A minibinder for a Tudor domain-containing protein

The target is a Tudor domain-containing protein from Dreissena polymorpha.

Target sequence: MDVLRKKLKDAEEENVQLKEKLKKTEDEVKLVKNMKRKTDASDGNQKKNNSKGEFAVGQKVWALYTDEKSYPAKIIACNGESYKVMFFEDKIQHEVELNGLRPFGKQLD

Starting binder sequence: SSEEEKIKAIAEIVSEALSKALTAYQNGEIDQDAADDVIAESIPLIRQVVENDPEKKAKFEAVHNAMKNGELTSEEALKDFLAILS

Structure prediction before any mutation:
Amino acid sequence: MDVLRKKLKDAEEENVQLKEKLKKTEDEVKLVKNMKRKTDASDGNQKKNNSKGEFAVGQKVWALYTDEKSYPAKIIACNGESYKVMFFEDKIQHEVELNGLRPFGKQLD
Amino acid sequence: SSEEEKIKAIAEIVSEALSKALTAYQNGEIDQDAADDVIAESIPLIRQVVENDPEKKAKFEAVHNAMKNGELTSEEALKDFLAILS
């Protein structure tokens, strides 16, 4: 197989994957539009929320990463004085101390 | 070329998602938490779209910082991000 043909094929496959990811974002908007967020806030009684801090499991935050920048993430666990988050962009999990977290949006009183 | 086509496709899809979320929020069909889900999913895609456009990148970072500082409502953030992409 010609090296040029392989490069073109790889680029086409990357484009397909990107379109699928973006379509997934659109589908999530449609799903959220049709549903109340009650199920998003559902907390399994079996999971002990160690909610000593200001953030709860399922909450959206700006989480500080190793590059000194903050990215959108969701709290997935509280571990005493630290939090485990999952970043929206790539689903990577990371542990962050309270001072590396900020509420994602303006909080309603 | 192929990169430019990908960026255009991302921008179009994200603009549509943000516009639909803004309209749904304004109509009371979704709440703030649902609107914020769309914003959070969109931010990495918007960053990719503006990466090579210094003016739009600066606008993106300004909106990004304002959100982090609690200075924007979800509706304001939707509008500001849409304006960057237009």

All structures and binding outcomes described here are predicted by computation, and none is an assay measurement.

The first mutant carries D31A+D37E+E41Q, and its predicted affinity decreases relative to the starting design. In that design, helix 2 of the binder places D37 in a salt bridge with target K60 and E41 against target F88, while loop residue D31 has no lasting contact. The mutant yields no reliable pose. Lengthening one acid and removing two others may disturb the fit to a lysine-bearing surface, but the effects cannot be separated. The starting design remains the incumbent, the best so far.

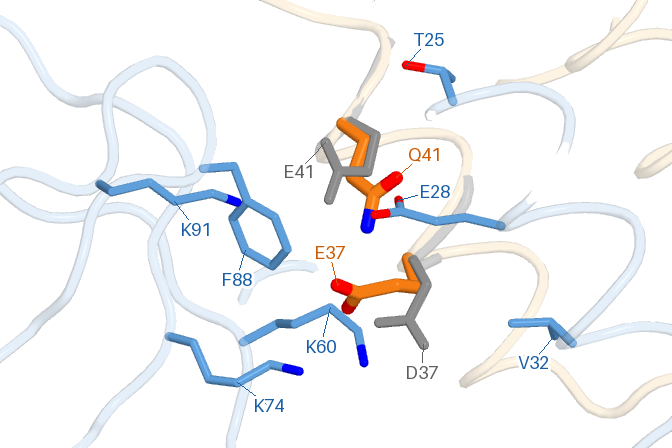
D37E and E41Q laid onto the earlier pose near target K60, K74 and F88, with old side chains gray, new ones orange and target residues blue. The close-ups each come from a single predicted structure, whose polar contacts are dashed; only those that persist from model to model count as bonds in the text.

With A24D+D37W, predicted affinity decreases sharply, and the mutant is discarded. Binder A24, in helix 1, has no regular contact with the target. Tryptophan at 37 puts a bulky, neutral ring where a carboxylate paired with target K60. Loss of that pairing is a plausible cause, though the binding geometry is too uncertain to confirm it.

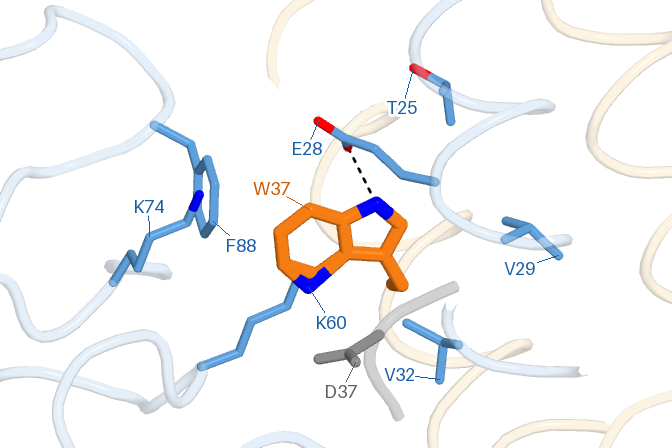
D37W near target K60, K74 and F88.

The modelled interface deteriorates with T73D+A77G, so the incumbent stands. Binder T73 lies in a loop and only grazes target K106, and A77 in helix 4 has no persistent contact. These contacts explain little, and the mutant cannot be placed with confidence. Glycine may destabilize the helix.

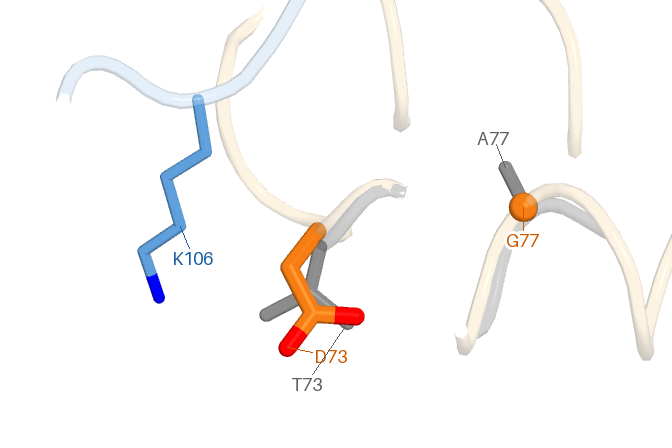
T73D and A77G laid onto the earlier pose, with target K106.

K68I+E71D increases predicted affinity and becomes the incumbent. Binder position 68, in helix 3, rests against target W62 both before and after, while loop position 71 makes no stable contact as either acid. Binder I13 also gains contact with target K19. A branched hydrocarbon may suit the indole of W62 better than a flexible, charged lysine, although neither replacement is tested alone.

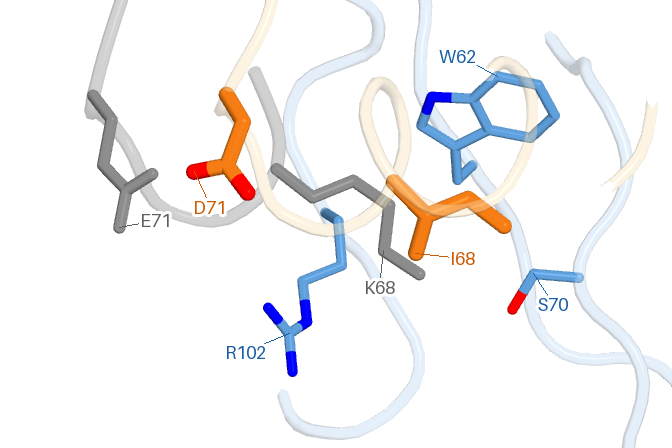
K68I and E71D with target W62, S70 and R102.

On this background, H64Y+D80G improves the modelled interface, and both replacements are carried forward. In helix 3, tyrosine preserves the histidine's contact with target W62 and adds a hydrogen bond to the backbone of target S70, plausibly through its far-reaching hydroxyl. Position 80, in helix 4, stays out of steady contact. The improvement comes despite losing the salt bridge from binder D37 to target K74, the contact of binder I43 with target F104, and the backbone hydrogen bond from binder L72 to target K106.

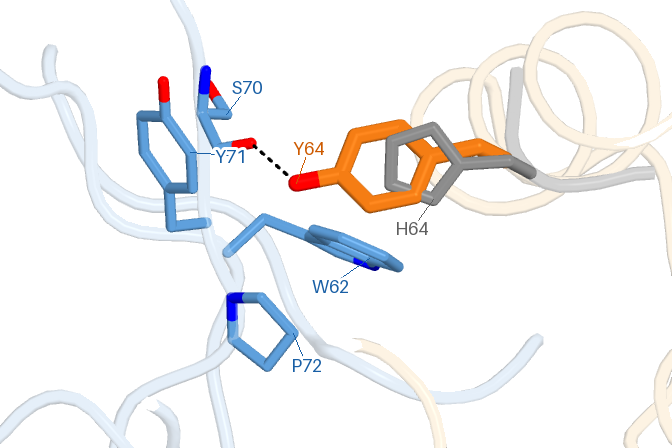
H64Y among target W62, S70, Y71 and P72.

Predicted affinity is essentially unchanged by S2E+I13V+P44F, which is not adopted. The contact of binder position 2 moves from target K7 to L4. The shorter valine in helix 1 retains target L18 and K19 but loses L22, and phenylalanine in helix 2 lies against target E89 as proline did. The pose shifts and binder R47 loses its salt bridge to E89, with no clear net cost.

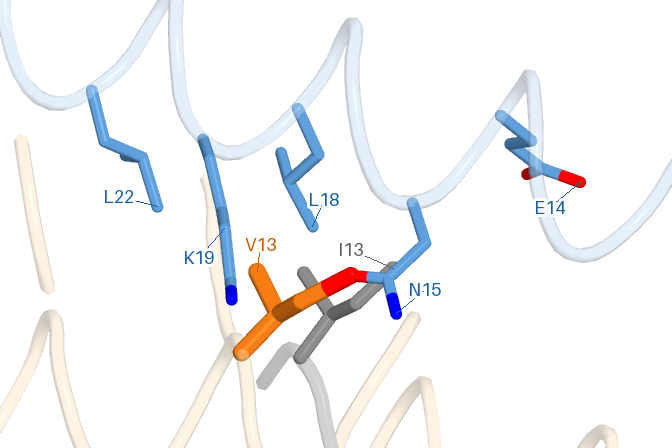
I13V beside target L18, K19 and L22.

For Y64H+I68S, predicted affinity decreases and the incumbent is kept. Both binder positions still touch target W62 in an altered pose, and the backbone at 68 keeps a hydrogen bond to target R102. Histidine, however, gives up the bond to target S70, and serine offers the indole little nonpolar surface. Either change could account for the decline.

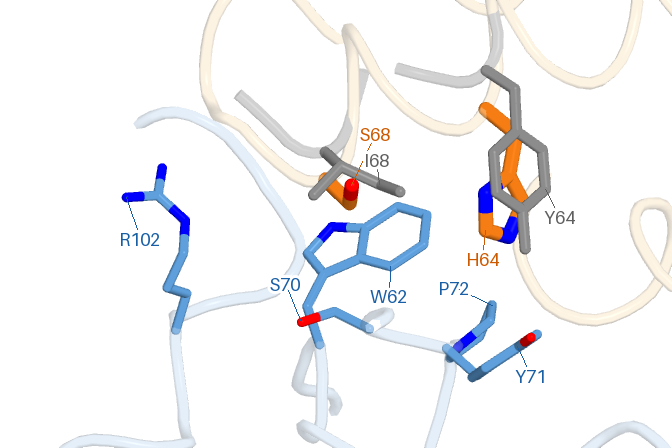
Y64H and I68S around target W62, S70 and R102.

E5A+D31S leaves the modelled interface about as good as before and is set aside. Binder E5 in helix 1 and D31 in a loop merely brush target L8 and K36, respectively, and their smaller replacements make no consistent contact. These peripheral acids appear dispensable.

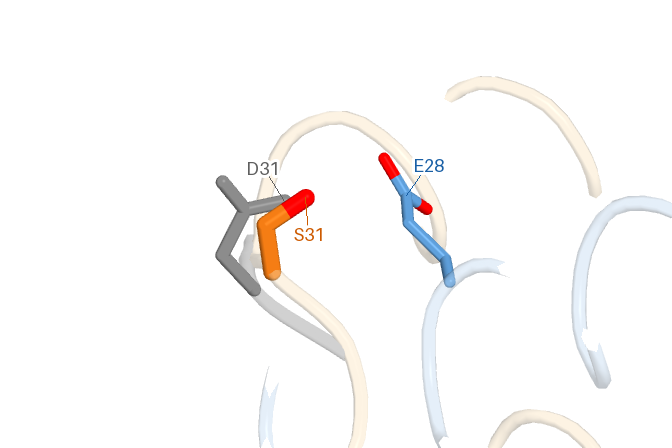
D31S near target E28, with the old binder laid onto the new pose.

The mutant D33E+L45M+L72I shows a decrease in predicted affinity and is rejected. In helix 2, glutamate at 33 maintains the salt bridge to target K60 but loses the backbone hydrogen bond to it. The faint contacts of binder L45 with target L18 and binder L72 with target K106 disappear. Binder D37 also stops packing against K60, I43 leaves target P72, and I68 loses its bond to target R102. Preserving charge does not necessarily preserve geometry, though the loosening cannot be assigned to one replacement.

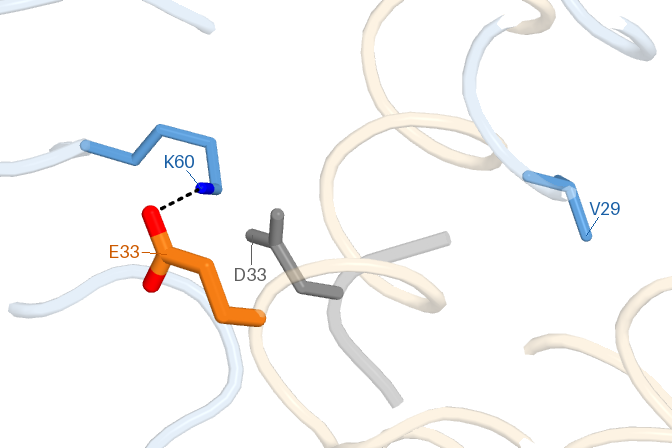
D33E with target K60 and V29.

No appreciable change in predicted affinity follows from E5D+A17L+V38M, and the incumbent stays. Leucine in binder helix 1 turns a glancing contact with target L22 and E26 into packing, and methionine in helix 2 newly reaches target T25 and V29. Position 5 loses its light touch on target L8. Extra contact with this helical stretch of the target brings no evident benefit.

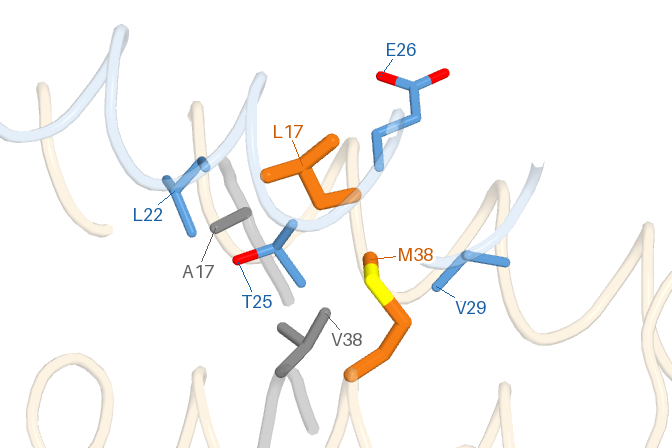
V38M and A17L facing target L22, T25, E26 and V29.

With A21G+D71S, the modelled interface holds level, and neither replacement is retained. Binder position 21, in helix 1, has no sustained contact in either form, and loop position 71 skims target K106 as aspartate or serine. A negative charge there seems unnecessary.

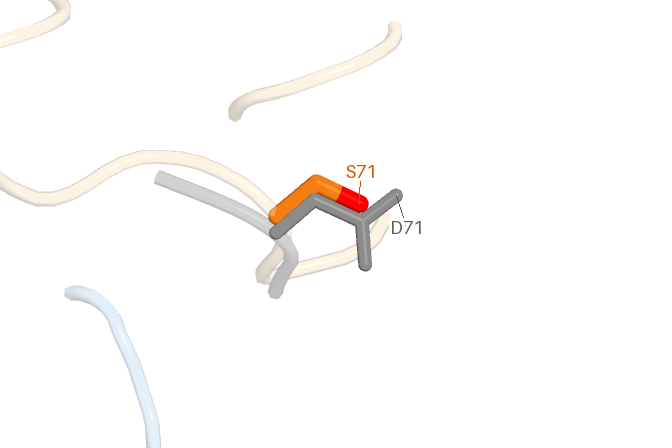
D71S, with no target residue close enough to be drawn.

D33T+E41K+Y64H causes a large decrease in predicted affinity and is dropped. It removes the carboxylate that pairs with target K60, turns the acid against target F88 into a base, and takes away the tyrosine that bonds to target S70. No dependable pose emerges. Making helix 2 more positive near target lysines probably compounds the loss of the tyrosine.

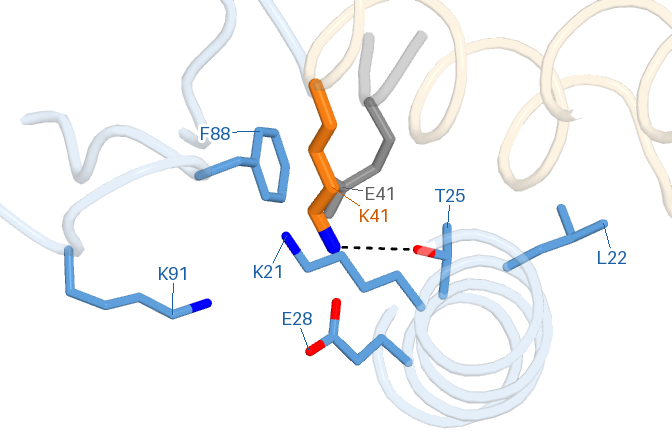
E41K near target F88, K21 and K91.

Predicted affinity stays about the same for I13L+E29F, so the incumbent continues. Like valine earlier, leucine at binder position 13 contacts target L18 and K19 but not L22. Phenylalanine in the loop at 29 loses a backbone hydrogen bond to target K33. Neither lost contact appears essential.

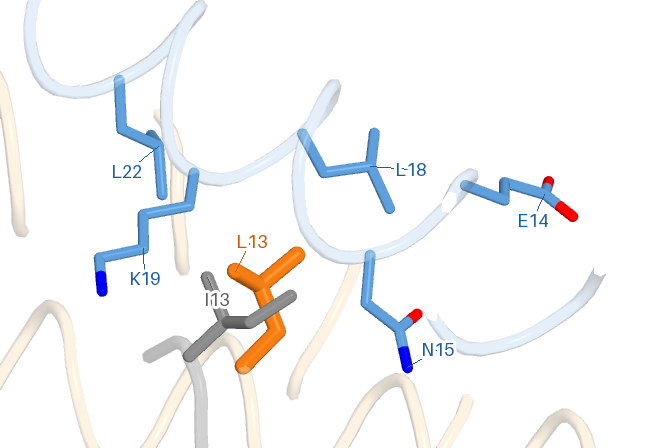
I13L beside target L18, K19 and L22.

The replacements E5D+I43M+R47L make the modelled interface deteriorate and are not kept. In binder helix 2, methionine still meets target W62 but no longer P72, and leucine cannot replace the arginine's salt bridge to target E89. In helix 1, position 5 trades a marginal contact with target L8 for one with A11, and K6 settles against target E14. Because E5D also occurs in an earlier neutral mutant, the helix 2 changes are the likelier cause.

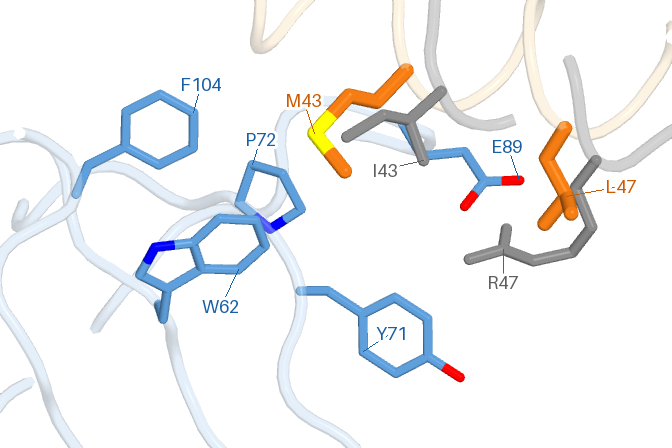
I43M and R47L with target W62, P72 and E89.

Predicted affinity increases with K6R+D31S+M67S, which becomes the incumbent. Binder positions 6 and 31 lose slight contacts with target E14 and K36. In helix 3, serine at 67 keeps target W62 but relinquishes F104. The pose shifts, and hydrogen bonds form from the backbone of binder N69 to target R102, and between the backbones of binder G70 and target Q107 and of binder L72 and target K106. A smaller residue at 67 may let the binder's loop approach the target's tail, but this replacement is not tested alone.

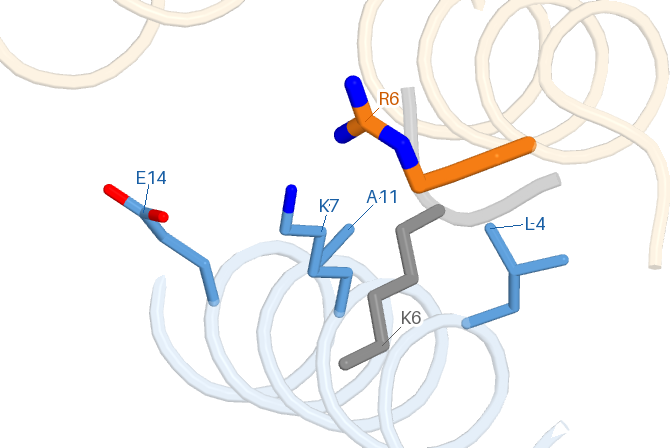
K6R near target K7, A11 and E14.

I39L+N65D has no clear effect on predicted affinity and is passed over. Although the pose moves, leucine in binder helix 2 lies against target F104 as isoleucine did, suggesting that either aliphatic shape suits this ring. Position 65, in helix 3, makes no regular contact before or after.

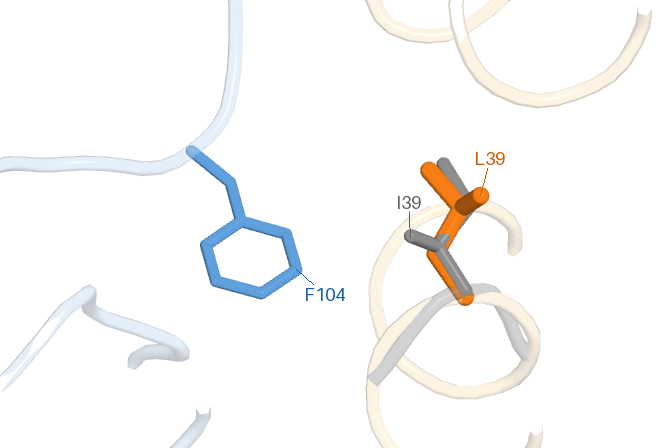
I39L against target F104, with the old binder laid onto the new pose.

With D37E+Y64W, the modelled interface deteriorates markedly, and the incumbent is retained. Glutamate at binder position 37 keeps the salt bridge to target K60 but exchanges target K21 for K74. Tryptophan at 64 still touches target W62 yet loses the hydrogen bond to target S70, and the bonds from binder N69 and G70 to target R102 and Q107 vanish. The larger ring may displace the end of helix 3, though the longer acid could also contribute.

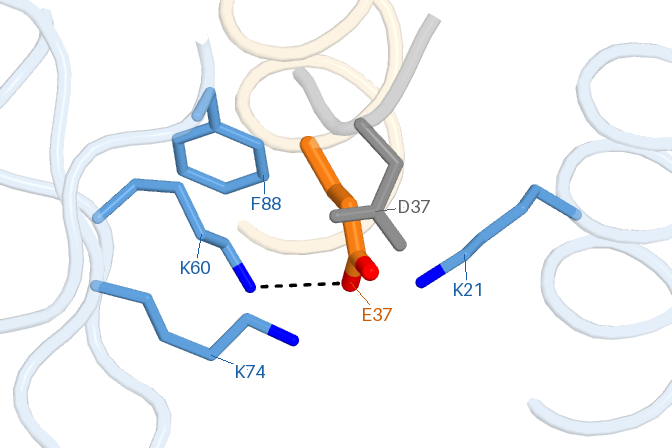
D37E among target K21, K60, K74 and F88.

The best design overall carries K6R+D31S+H64Y+M67S+K68I+E71D+D80G. Its predicted affinity is far higher than that of the starting design, and its interface is modelled with confidence.

Final binder sequence: SSEEERIKAIAEIVSEALSKALTAYQNGEISQDAADDVIAESIPLIRQVVENDPEKKAKFEAVYNASINGDLTSEEALKGFLAILS

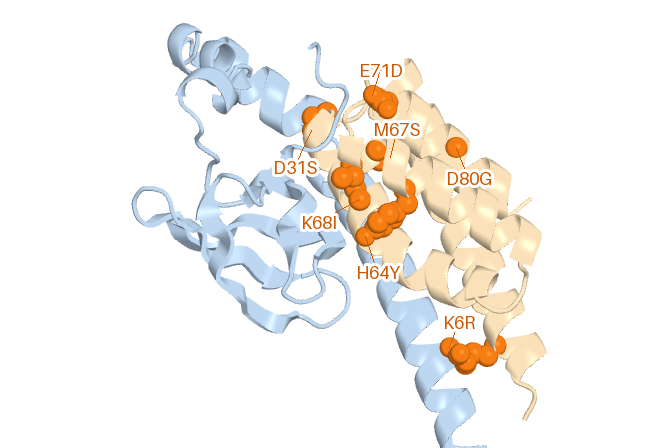
The final complex, with the target pale blue, the binder pale orange and side chains that differ from the start as orange spheres.

The predictions favor a binder that covers the target's aromatic residues and pairs with the charges around them. On helix 2, this means aspartates at 33 and 37 for target K60, with D37 also reaching target K21, and arginine at 47 for target E89. Isoleucine at 43 lies against target W62 and P72, isoleucine or leucine at 39 serves target F104, and binder D36, A40 and E41 complete the cover of F104 and F88. On helix 3, the preferred combination around target W62 is tyrosine at 64, bonded to the backbone of target S70, a small serine at 67 and a nonpolar isoleucine at 68. The backbone of binder N69, G70 and L72 is then placed to bond with target R102, Q107 and K106.

The changes to avoid, each inferred from mutants with several replacements, are lengthening or removing the aspartates at 33 and 37, neutralizing or reversing the charge at 41, replacing I43 and R47 together, and exchanging Y64 for histidine or tryptophan. Added packing against the target's helical stretch offers no predicted gain in the cases tried.